Substitutions in an antibody Fv against a fungal calycin-like protein

The target is a calycin-like protein from Basidiobolus meristosporus CBS 931.73, with residues written unprefixed: MKSFIHTLTPIIAAIGVAGALSVCPSPPPSYNLDVTKYQGKWYEIGTTWTVYNTFEKDCKCVTANYTLQENGSVQVNNTCVNTNSNTPKSIIGTAQQTDPQNNPGYLNVTFPSDEQSWLSRLMDRLDMGPNYVVVNIWGDYEIAFVGSTCQSAFWILARQPELDEAKYREVVEYATGLGYNFKIFGFKKTIQGGDNCLDQSS

The starting Fv has heavy (H:) and light (L:) chains, each numbered sequentially: VH: EVQLEQSGAELMKPGASVKISCKATGYTFRKNIIEWIKQRPGHSLEWIGEIYIDEGKTYYNEKVKGKVTFTADASSNTAYMQLSSLTSEDSAVYYCARMSFDYTYWGQGTTLTVSS VL: DIELTQSPATLSVTPGDSVSLSCRASQSVFIFLHWYQQKSHESPRLLIKYASTLVSGIPSRFSGSGSGTDFTLSINSVETEDFGVYFCQQILREPLTFGGGTKLDIK

The predicted pose of the binder on its target:
């Protein structure tokens, strides 16, 4: 099983910034995130080609499960179903808030093999900011819009595998107003629910 | 404003050891990282490695392994580079630097002269 | 290690001339290449970041171009304060490496 981060991140970060954005935009101010409420299962409603052609290649039914640890970090359990083999796969990593007092939605997500990788050091050396930004939450922690470094990858997450079309458009419009370009990054809805996903909650 | 202040020039004999300091002030970066760079007279710049001041993690250019040791004092935001078993090839200006997305900050340099 | 080869080693010009300095990488560094100017007894000064982005405060007569393996620093209408040594640096892969430098001299 390939690690989500190890295989392609340096090339994608370089190409995405150079090709789509001539300057890496600063992240917006984060949502005033309560990590306790952010815990639990989130379904990926959609993401960008910088994700579904890399970290999530051949993935459907993508979910994340977040668990607050006693040391204050968050365990990240990302799971998907391979579209070709129809078999589940997962990876476990760690998220830590990088600015909990001023931007509690700024997190740095790492996987065990990343900690001393040359990519992680490149990002640290360049002070490239958080790689996971909770930009906004709707409802009582029911829908989230999540960005990344340089606005080059982003996600819509929800507590349910489907999102009604009016709410989906509301999220897209909000994020577009902050500079997230859904057309350039080819934002696409993720296959979720039903027989496609071998319903693991059954 | 970010400033990197290095310790003064050193005159050393072959076989000795020397420790060069770099104190960072005006620091606002997410990670406290200092790069070390060597420049021999009439030569280009050579990256020696880097240290994460708060974590104490160090990464070296393989070419200097065994010659150089990085240490740090997180309470004073100061990085140190120790060179051992000095030879005339260690005579150089040594820079500390801090990269960011928008700029690279350099110390003023520390001149090391190794002569018999 | 990614080797950077700069050419020419020395370039002699008259103020007002326009010049181009070359940096070639032994393998692709995408856009992760910086250009520095260094004058005698001074620390390097960053001119161009990420191959083509002019650093704030650097005169607009400086420009950078290229990606991958072939990079160019251009100075349009050289001024007397531009004489010195110019280095390229790749920042993609460890060890970080610098080119051998191009010395820009007055003719």
């Amino acid at each position: 099983m390939k690690s989500f981060i190890h295989t392609l991140t340096p090339i994608i970060a370089a190409i995405g910034v150079a090709g789509a954005l001539s300057v890496c935009p600063s992240p917006p101010p984060s949502y005033n995130l309560d990590v306790t409420k952010y815990q639990g299962k989130w379904y990926e409603i959609g993401t960008t080609w910088t994700v579904y052609n890399t970290f999530e290649k051949d993935c459907k039914c993508v979910t994340a499960n977040y668990t607050l640890q006693e040391n204050g970090s968050v365990q990240v359990n990302n799971t998907c179903v391979n579209t070709n083999s129809n078999t589940p796969k997962s990876i476990i990593g760690t998220a830590q808030q990088t600015d909990p007092q001023n931007n509690p939605g700024y997190l740095n997500v790492t996987f065990p093999s990343d900690e001393q990788s040359w990519l992680s050091r490149l990002m640290d050396r360049l002070d490239m900011g958080p790689n996971y930004v909770v930009v906004n939450i709707w409802g009582d922690y029911e829908i989230a819009f999540v960005g990344s470094t340089c606005q080059s990858a982003f996600w819509i997450l929800a507590r349910q595998p489907e999102l009604d079309e009016a709410k989906y458009r509301e999220v897209v419009e909000y994020a577009t107003g902050l500079g997230y370009n859904f057309k350039i990054f080819g934002f696409k809805k993720t296959i979720q629910g039903g027989d496609n996903c071998l319903d693991q909650s059954s | 404003e970010v400033q990197l202040e290095q310790s003064g020039a050193e005159l050393m004999k072959p076989g000795a050891s020397v420790k060069i300091s770099c104190k960072a002030t005006g620091y606002t970066f997410r990670k406290n990282i200092i790069e070390w760079i060597k420049q021999r007279p009439g030569h280009s710049l050579e990256w020696i490695g880097e240290i994460y001041i708060d974590e104490g993690k160090t990464y070296y250019n393989e070419k200097v392994k065994g010659k150089v040791t990085f240490t740090a004092d997180a309470s004073s935001n100061t990085a140190y580079m120790q060179l051992s078993s000095l030879t005339s090839e260690d005579s150089a200006v040594y820079y500390c630097a801090r990269m960011s997305f928008d700029y690279t900050y350099w110390g003023q340099g520390t001149t090391l002269t190794v002569s018999s | 290690d990614i080797e950077l080869t700069q050419s020419p080693a020395t370039l002699s010009v008259t103020p007002g001339d326009s010049v181009s300095l070359s940096c070639r990488a032994s393998q692709s560094v995408f856009i992760f290449l910086h250009w520095y100017q260094q004058k005698s007894h001074e620390s390097p000064r960053l001119l161009i970041k990420y191959a083509s982005t002019l650093v704030s405060g650097i005169p607009s007569r400086f420009s950078g171009s290229g990606s991958g393996t072939d990079f160019t620093l251009s100075i349009n209408s050289v001024e007397t304060e531009d004489f010195g040594v110019y280095f390229c640096q790749q920042i993609l892969r460890e060890p970080l490496t610098f080119g051998g430098g191009t010395k820009l001299d007055i003719k």

All structures and binding effects here are computed predictions, not measurements.

Is H:Y52->H/L:Y50->F positive, negative or null for predicted affinity? Null, most likely. In CDR-H2, H:Y52 packs against R121 and D124 and hydrogen-bonds to D124, whereas the shorter histidine only grazes them. In CDR-L2, position 50 trades a faint contact with L126 for packing on G19. New hydrogen bonds from H:K31 to D127 and L:T53 to G19 may offset the loss. The starting design stays.

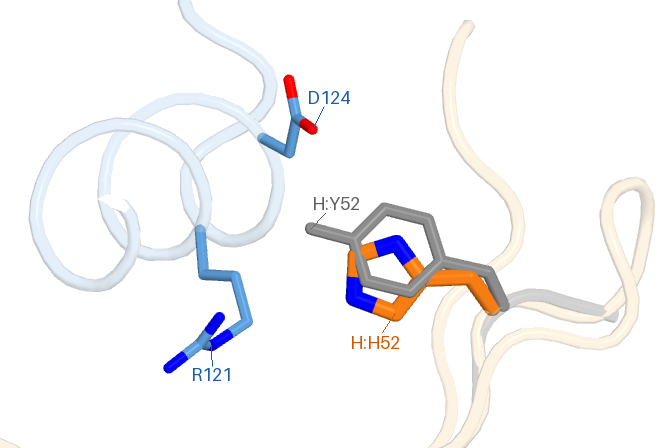
H:Y52->H beside R121 and D124, with the old side chain gray, the new one orange and target residues blue. Only one of the repeated predictions is pictured each time, with dashes for its possible hydrogen bonds; only those that persist from model to model count as bonds in the text.

What does H:Y59->N do to the modelled affinity? Nothing meaningful. This CDR-H2 position rests against R121 as either tyrosine or asparagine, so the contact seems not to need an aromatic ring. The substitution is not kept.

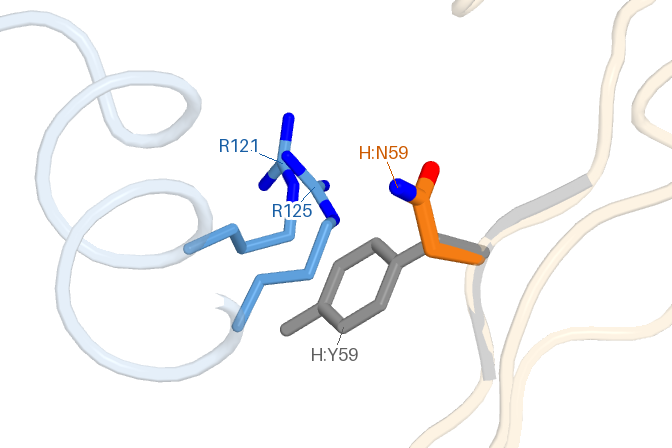
H:Y59->N with R121 and R125.

Would the binder be expected to bind better or worse after H:F101->R/L:E94->T? Neither, it should be similar. In CDR-H3, arginine replaces the ring's packing on C24 and M128 with hydrogen bonds to S26 and the C24 backbone, while the main-chain bond to L126 survives. In CDR-L3, threonine replaces salt bridges to R121 and R125 with a hydrogen bond to R121. Gains and losses may cancel, and the pair is set aside.

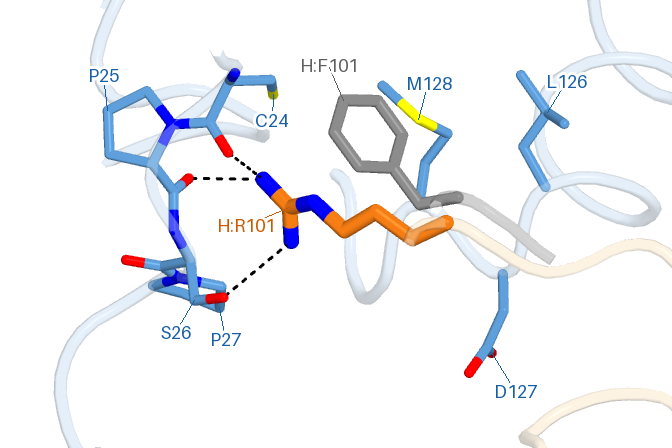
H:F101->R among C24, S26, L126, M128 and their neighbors.

What is the expected affinity change for L:F30->Y? None to speak of. This CDR-L1 phenylalanine has no stable contact with the target. Tyrosine reaches L8, in the target's hydrophobic N-terminal stretch, without evident benefit, so phenylalanine stays.

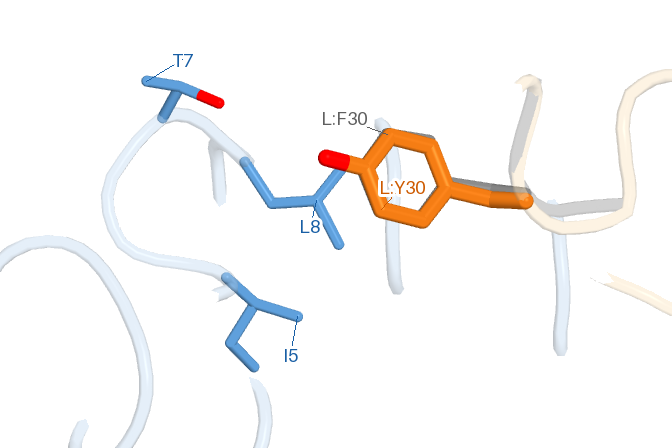
L:F30->Y near I5, T7 and L8.

Could H:Y59->W/L:Y50->E give a tighter predicted hold on the target? No, the hold stays similar. Tryptophan lies against R121 as tyrosine did, and glutamate packs on L126, which L:Y50 only brushed. The binder shifts, bringing H:Y27 onto T98 and D99 but breaking the salt bridge between H:E35 and R125. Neither substitution is kept.

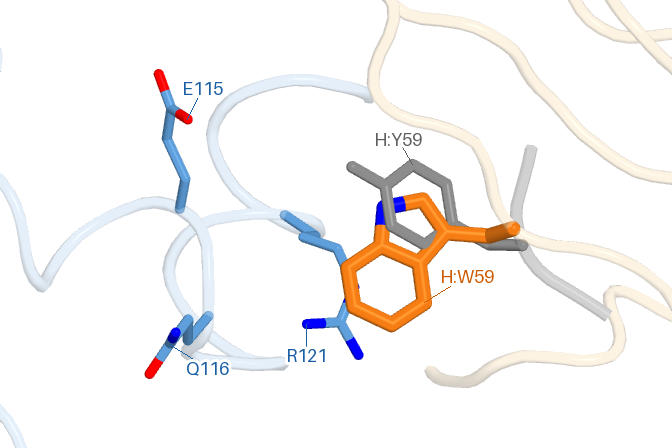
H:Y59->W with E115, Q116 and R121.

Is the H:Y59->W/H:R98->D variant predicted to bind better, worse or the same as the best design so far? Much worse. No reliable placement is found, so new contacts cannot be read. Previously H:Y59 lay against R121, and H:R98, in CDR-H3, hydrogen-bonded to the R125 backbone. Since tryptophan was tolerated in the previous step, aspartate is the likelier cause, perhaps because it puts negative charge near D127 or disturbs the base of the loop. The pair is rejected.

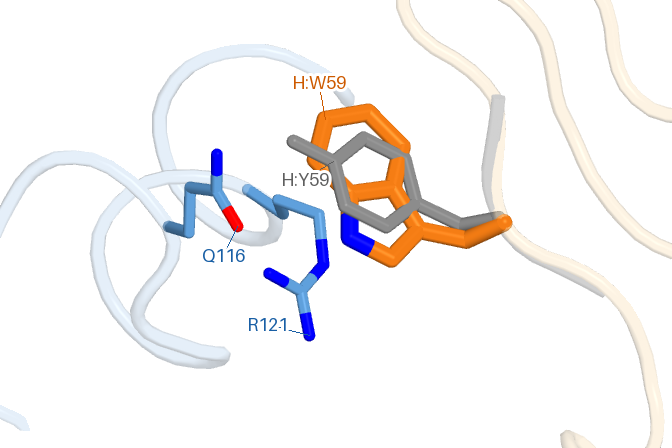
H:Y59->W laid onto the earlier pose, near Q116 and R121.

Does H:R98->Q rate as positive, negative or null for computed affinity? Null, most likely. Glutamine loses the hydrogen bond to R125 and finds no lasting replacement, while H:F101 gains packing on C150. Arginine's bond thus looks dispensable here, suggesting that any harm from aspartate goes beyond losing it. H:R98 stays.

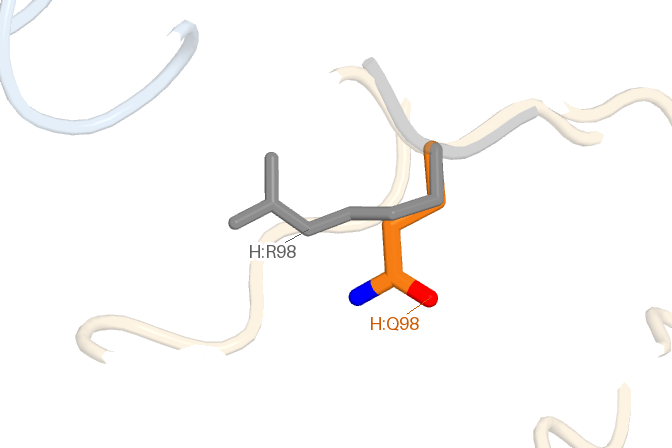
H:R98->Q, with no target residue close enough to draw.

What does H:S100->G/L:L92->S do to predicted affinity? It holds steady. H:S100, in CDR-H3, skims R125, L126 and D127, and L:L92, in CDR-L3, skims W118 and L122. The smaller replacements lose the touches on D127 and L122, while L:Y50 settles on L126 and L:T53 on S22. Trimming such marginal contacts seems to cost little, and the starting design remains the best so far.

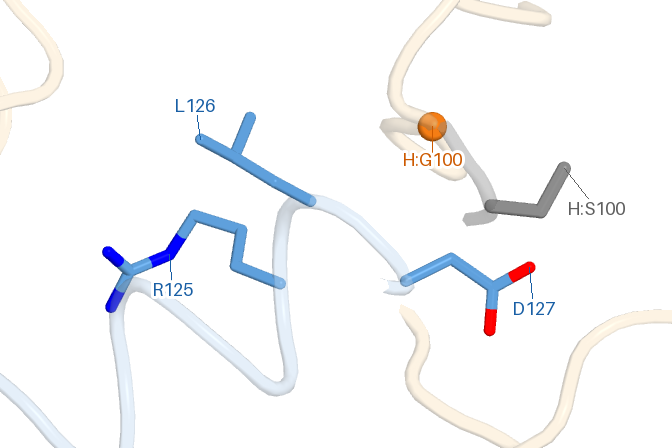
H:S100->G beside R125, L126 and D127.

Would the modelled binding be better or worse after L:F32->Y/L:R93->Q? Far better. In CDR-L1, L:F32 only brushed L126. With the binder repositioned, tyrosine packs against L122, S152 and F185 and hydrogen-bonds to the backbone of C150 and S152. That suits a site where hydrophobic side chains lie beside a loop's polar main chain.

In CDR-L3, glutamine keeps arginine's packing on W118 while removing a positive charge near the target's arginine-bearing helix. H:M99 also gains L126, and H:F101 gains S26 and T149. This step cannot divide the credit between the substitutions. Both are carried forward in the new best design so far.

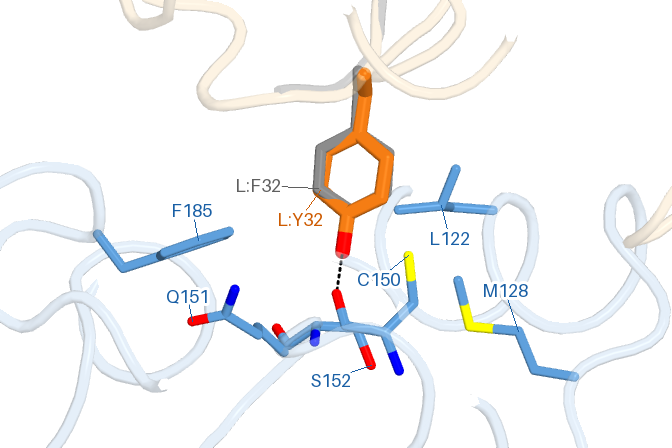
L:F32->Y with L122, M128, C150, Q151, S152 and F185.

What affinity change is expected for H:S100->N/L:Y32->L? A large decrease. Asparagine, like serine, makes only glancing contact around R125 and L126. Leucine has no hydroxyl to bond with C150 and S152, and it leaves L122 and F185 for I15. The binder moves toward the N-terminal stretch, and H:M99 and H:F101 lose their recent gains. Losing the tyrosine is the more plausible cause, though it is not tested alone. Both substitutions are dropped.

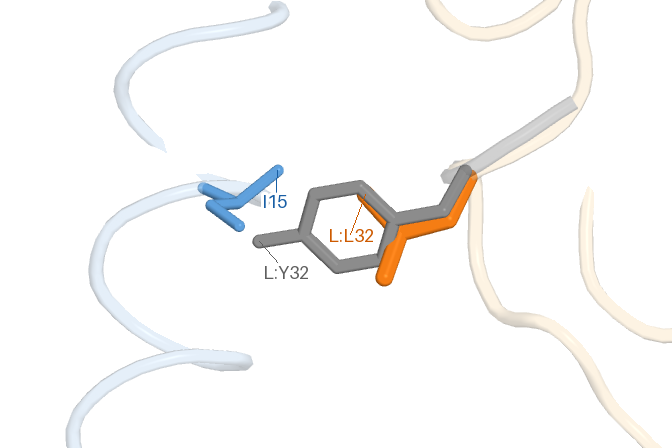
L:Y32->L near I15.

Could H:Y52->Q tighten the predicted hold? No, it is much looser. Tyrosine packs on and hydrogen-bonds to D124, while glutamine hardly reaches D124 or R121. A new salt bridge from H:K31 to D124 does not compensate. Histidine also lost these contacts, with little effect, but it came with another substitution and before the binder moved. The tyrosine may matter more in the present arrangement, and it stays.

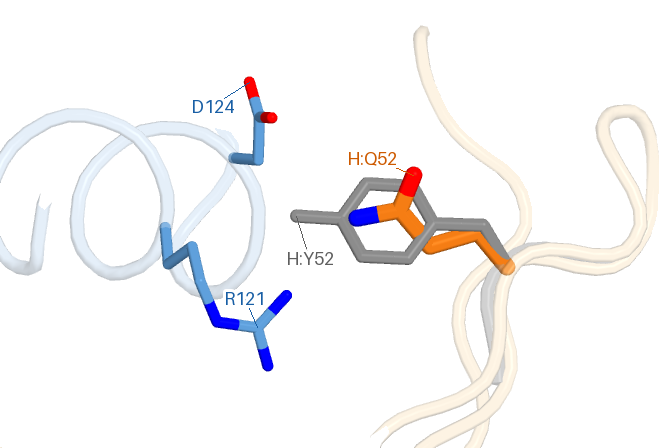
H:Y52->Q beside R121 and D124.

Compared with the best design so far, is L:F30->M modelled as better, worse or the same for binding? Better. Since the binder moved, L:F30 has rested on a largely hydrophobic patch of W49, T50, I184 and F185. Methionine touches the same residues, so the contacts alone do not explain the gain, though a flexible chain may fit more closely than a rigid ring. L:M30 is carried forward.

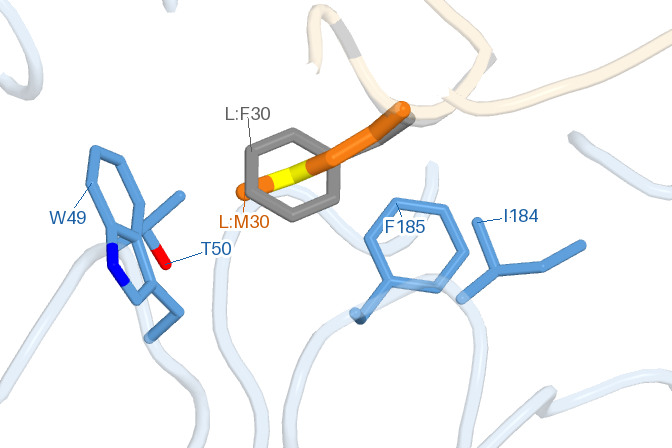
L:F30->M against W49, T50, I184 and F185.

Is the predicted effect of H:Y52->F/L:I91->S on affinity positive, negative or null? Strongly negative, most likely. The complex has no trustworthy pose to inspect. Phenylalanine lacks the hydroxyl that bonded to D124. L:I91, in CDR-L3, bonded to R125 through its backbone, which serine could also do, but the smaller side chain may support the loop less well. Either or both could be responsible, and neither is kept.

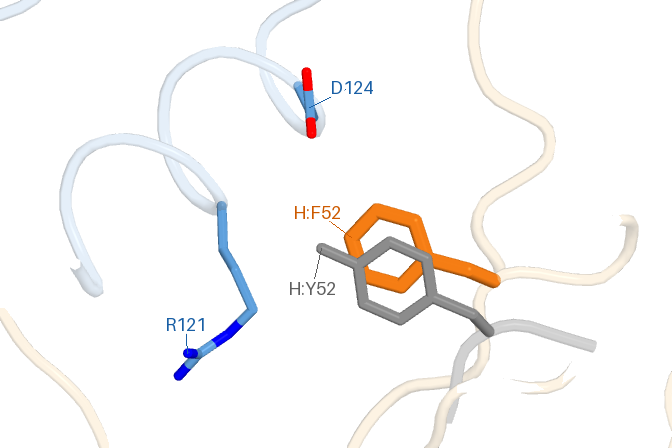
H:Y52->F with R121 and D124.

What does L:Q93->R do to the computed affinity? It lowers it sharply. The restored arginine still packs on W118 and even adds a salt bridge to E115. However, the binder shifts: L:M30 loses T50 and F185, H:F101 loses C150, and L:Y32 picks up I15. This lone reversal shows that glutamine matters in the improved design, perhaps because arginine favors a placement that fits less well elsewhere. L:Q93 stays.

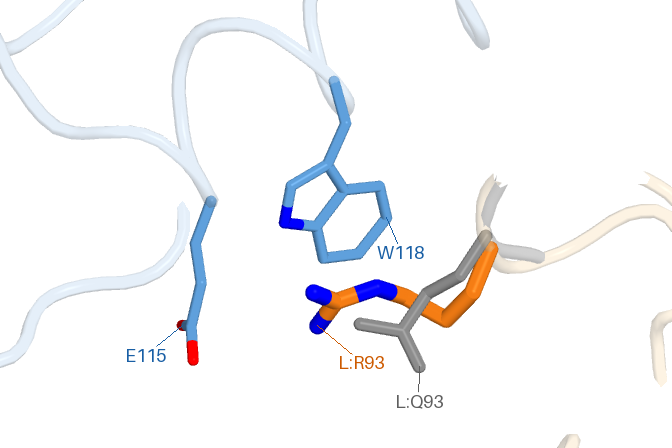
L:Q93->R with E115 and W118.

Should the binder bind better or worse after H:E50->D/L:L92->Q? Much worse, by prediction. In CDR-H2, glutamate forms a salt bridge with R125, and aspartate bridges to both R121 and R125. Glutamine packs on W118 as leucine did. Yet the binder slips, again pulling L:M30 off T50 and F185 and H:F101 off C150, with new contacts at A18, G19 and V23. The shorter acid may draw the binder out of place, or the polar glutamine may suit W118 less well. The pair is discarded.

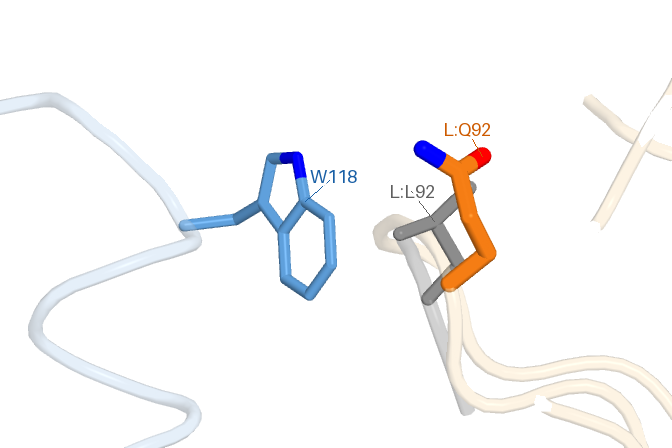
L:L92->Q beside W118.

What is the expected change in affinity with L:I31->F/L:I91->P? A large decrease. In CDR-L1, L:I31 nestles against V23, C24 and F185, whereas phenylalanine ends up on G16. Proline keeps the backbone bond to R125 and adds packing on L126, but L:M30 and H:F101 lose the same contacts as in the previous step. The ring may be too bulky, or proline may distort CDR-L3. Both isoleucines stay.

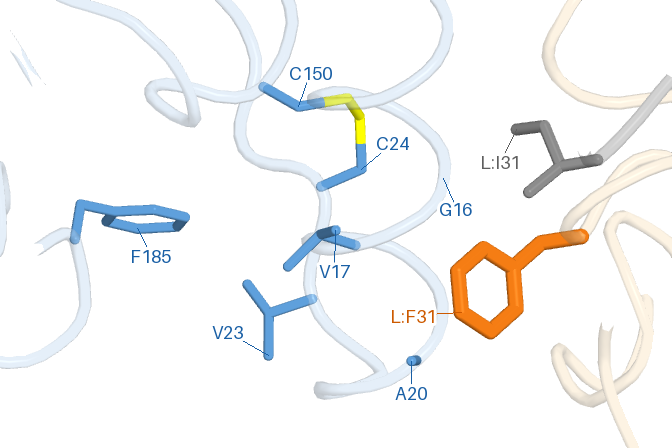
L:I31->F with G16, V23, C24, F185 and nearby residues.

Could H:I33->R/L:Y50->L strengthen the modelled hold? Yes, it is tighter. In CDR-H1, position 33 goes from packing on D124 to packing on R125. Like charges make this an unlikely pairing, though nearby acidic residues may ease it. Leucine gives up tyrosine's contact with C24 but keeps L126 and C150, nonpolar partners that suit it.

Elsewhere, L:Y32 gains L126 and the L:L92 backbone bonds to R125. H:F101 trades C24 and C150 for D127, and H:R30 loses its backbone bond to D127. Neither substitution can be credited alone, and both are carried forward.

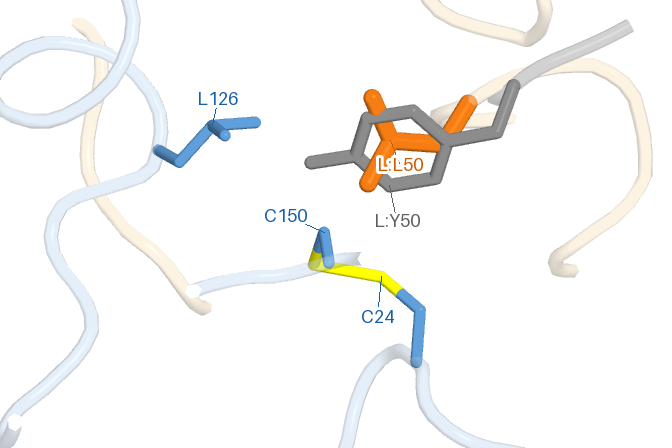
L:Y50->L with C24, L126 and C150.

The best design overall carries H:I33->R/L:F30->M/L:F32->Y/L:Y50->L/L:R93->Q. It has a confidently modelled interface and is predicted to bind far better than the start. Its sequence is: VH: EVQLEQSGAELMKPGASVKISCKATGYTFRKNRIEWIKQRPGHSLEWIGEIYIDEGKTYYNEKVKGKVTFTADASSNTAYMQLSSLTSEDSAVYYCARMSFDYTYWGQGTTLTVSS VL: DIELTQSPATLSVTPGDSVSLSCRASQSVMIYLHWYQQKSHESPRLLIKLASTLVSGIPSRFSGSGSGTDFTLSINSVETEDFGVYFCQQILQEPLTFGGGTKLDIK

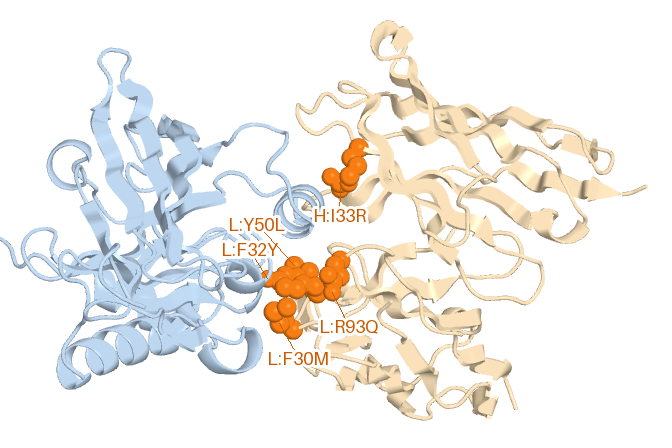
The final complex, with the target pale blue, the binder pale orange and side chains that differ from the start as orange spheres.

The predictions favor a binder that grips the W118 to L126 helix while reaching the adjacent hydrophobic surface. Along the helix, they favor acids at H:E50 and L:E94 for R121 and R125, tyrosine at H:Y52 to hydrogen-bond with D124, and neutral glutamine at L:Q93 against W118. The backbones of L:I91 and L:L92 also hold R125, while H:R98 and H:F101 engage D127 just beyond. On the hydrophobic side, they favor flexible L:M30 on W49, T50, I184 and F185, compact L:I31 on F185, and L:Y32, whose ring packs while its hydroxyl reaches the C150 to S152 backbone. L:L50 and H:R33 are favored as a pair, and H:Y59 looks permissive, at least in the starting design.

The predictions argue against H:Y52->Q and L:Q93->R and, less certainly because they came in pairs, against aspartate at H:R98, losing L:Y32, or replacing L:I91. They also disfavor trading the CDR-L1 contacts around F185 for an extra salt bridge or for packing on the N-terminal stretch.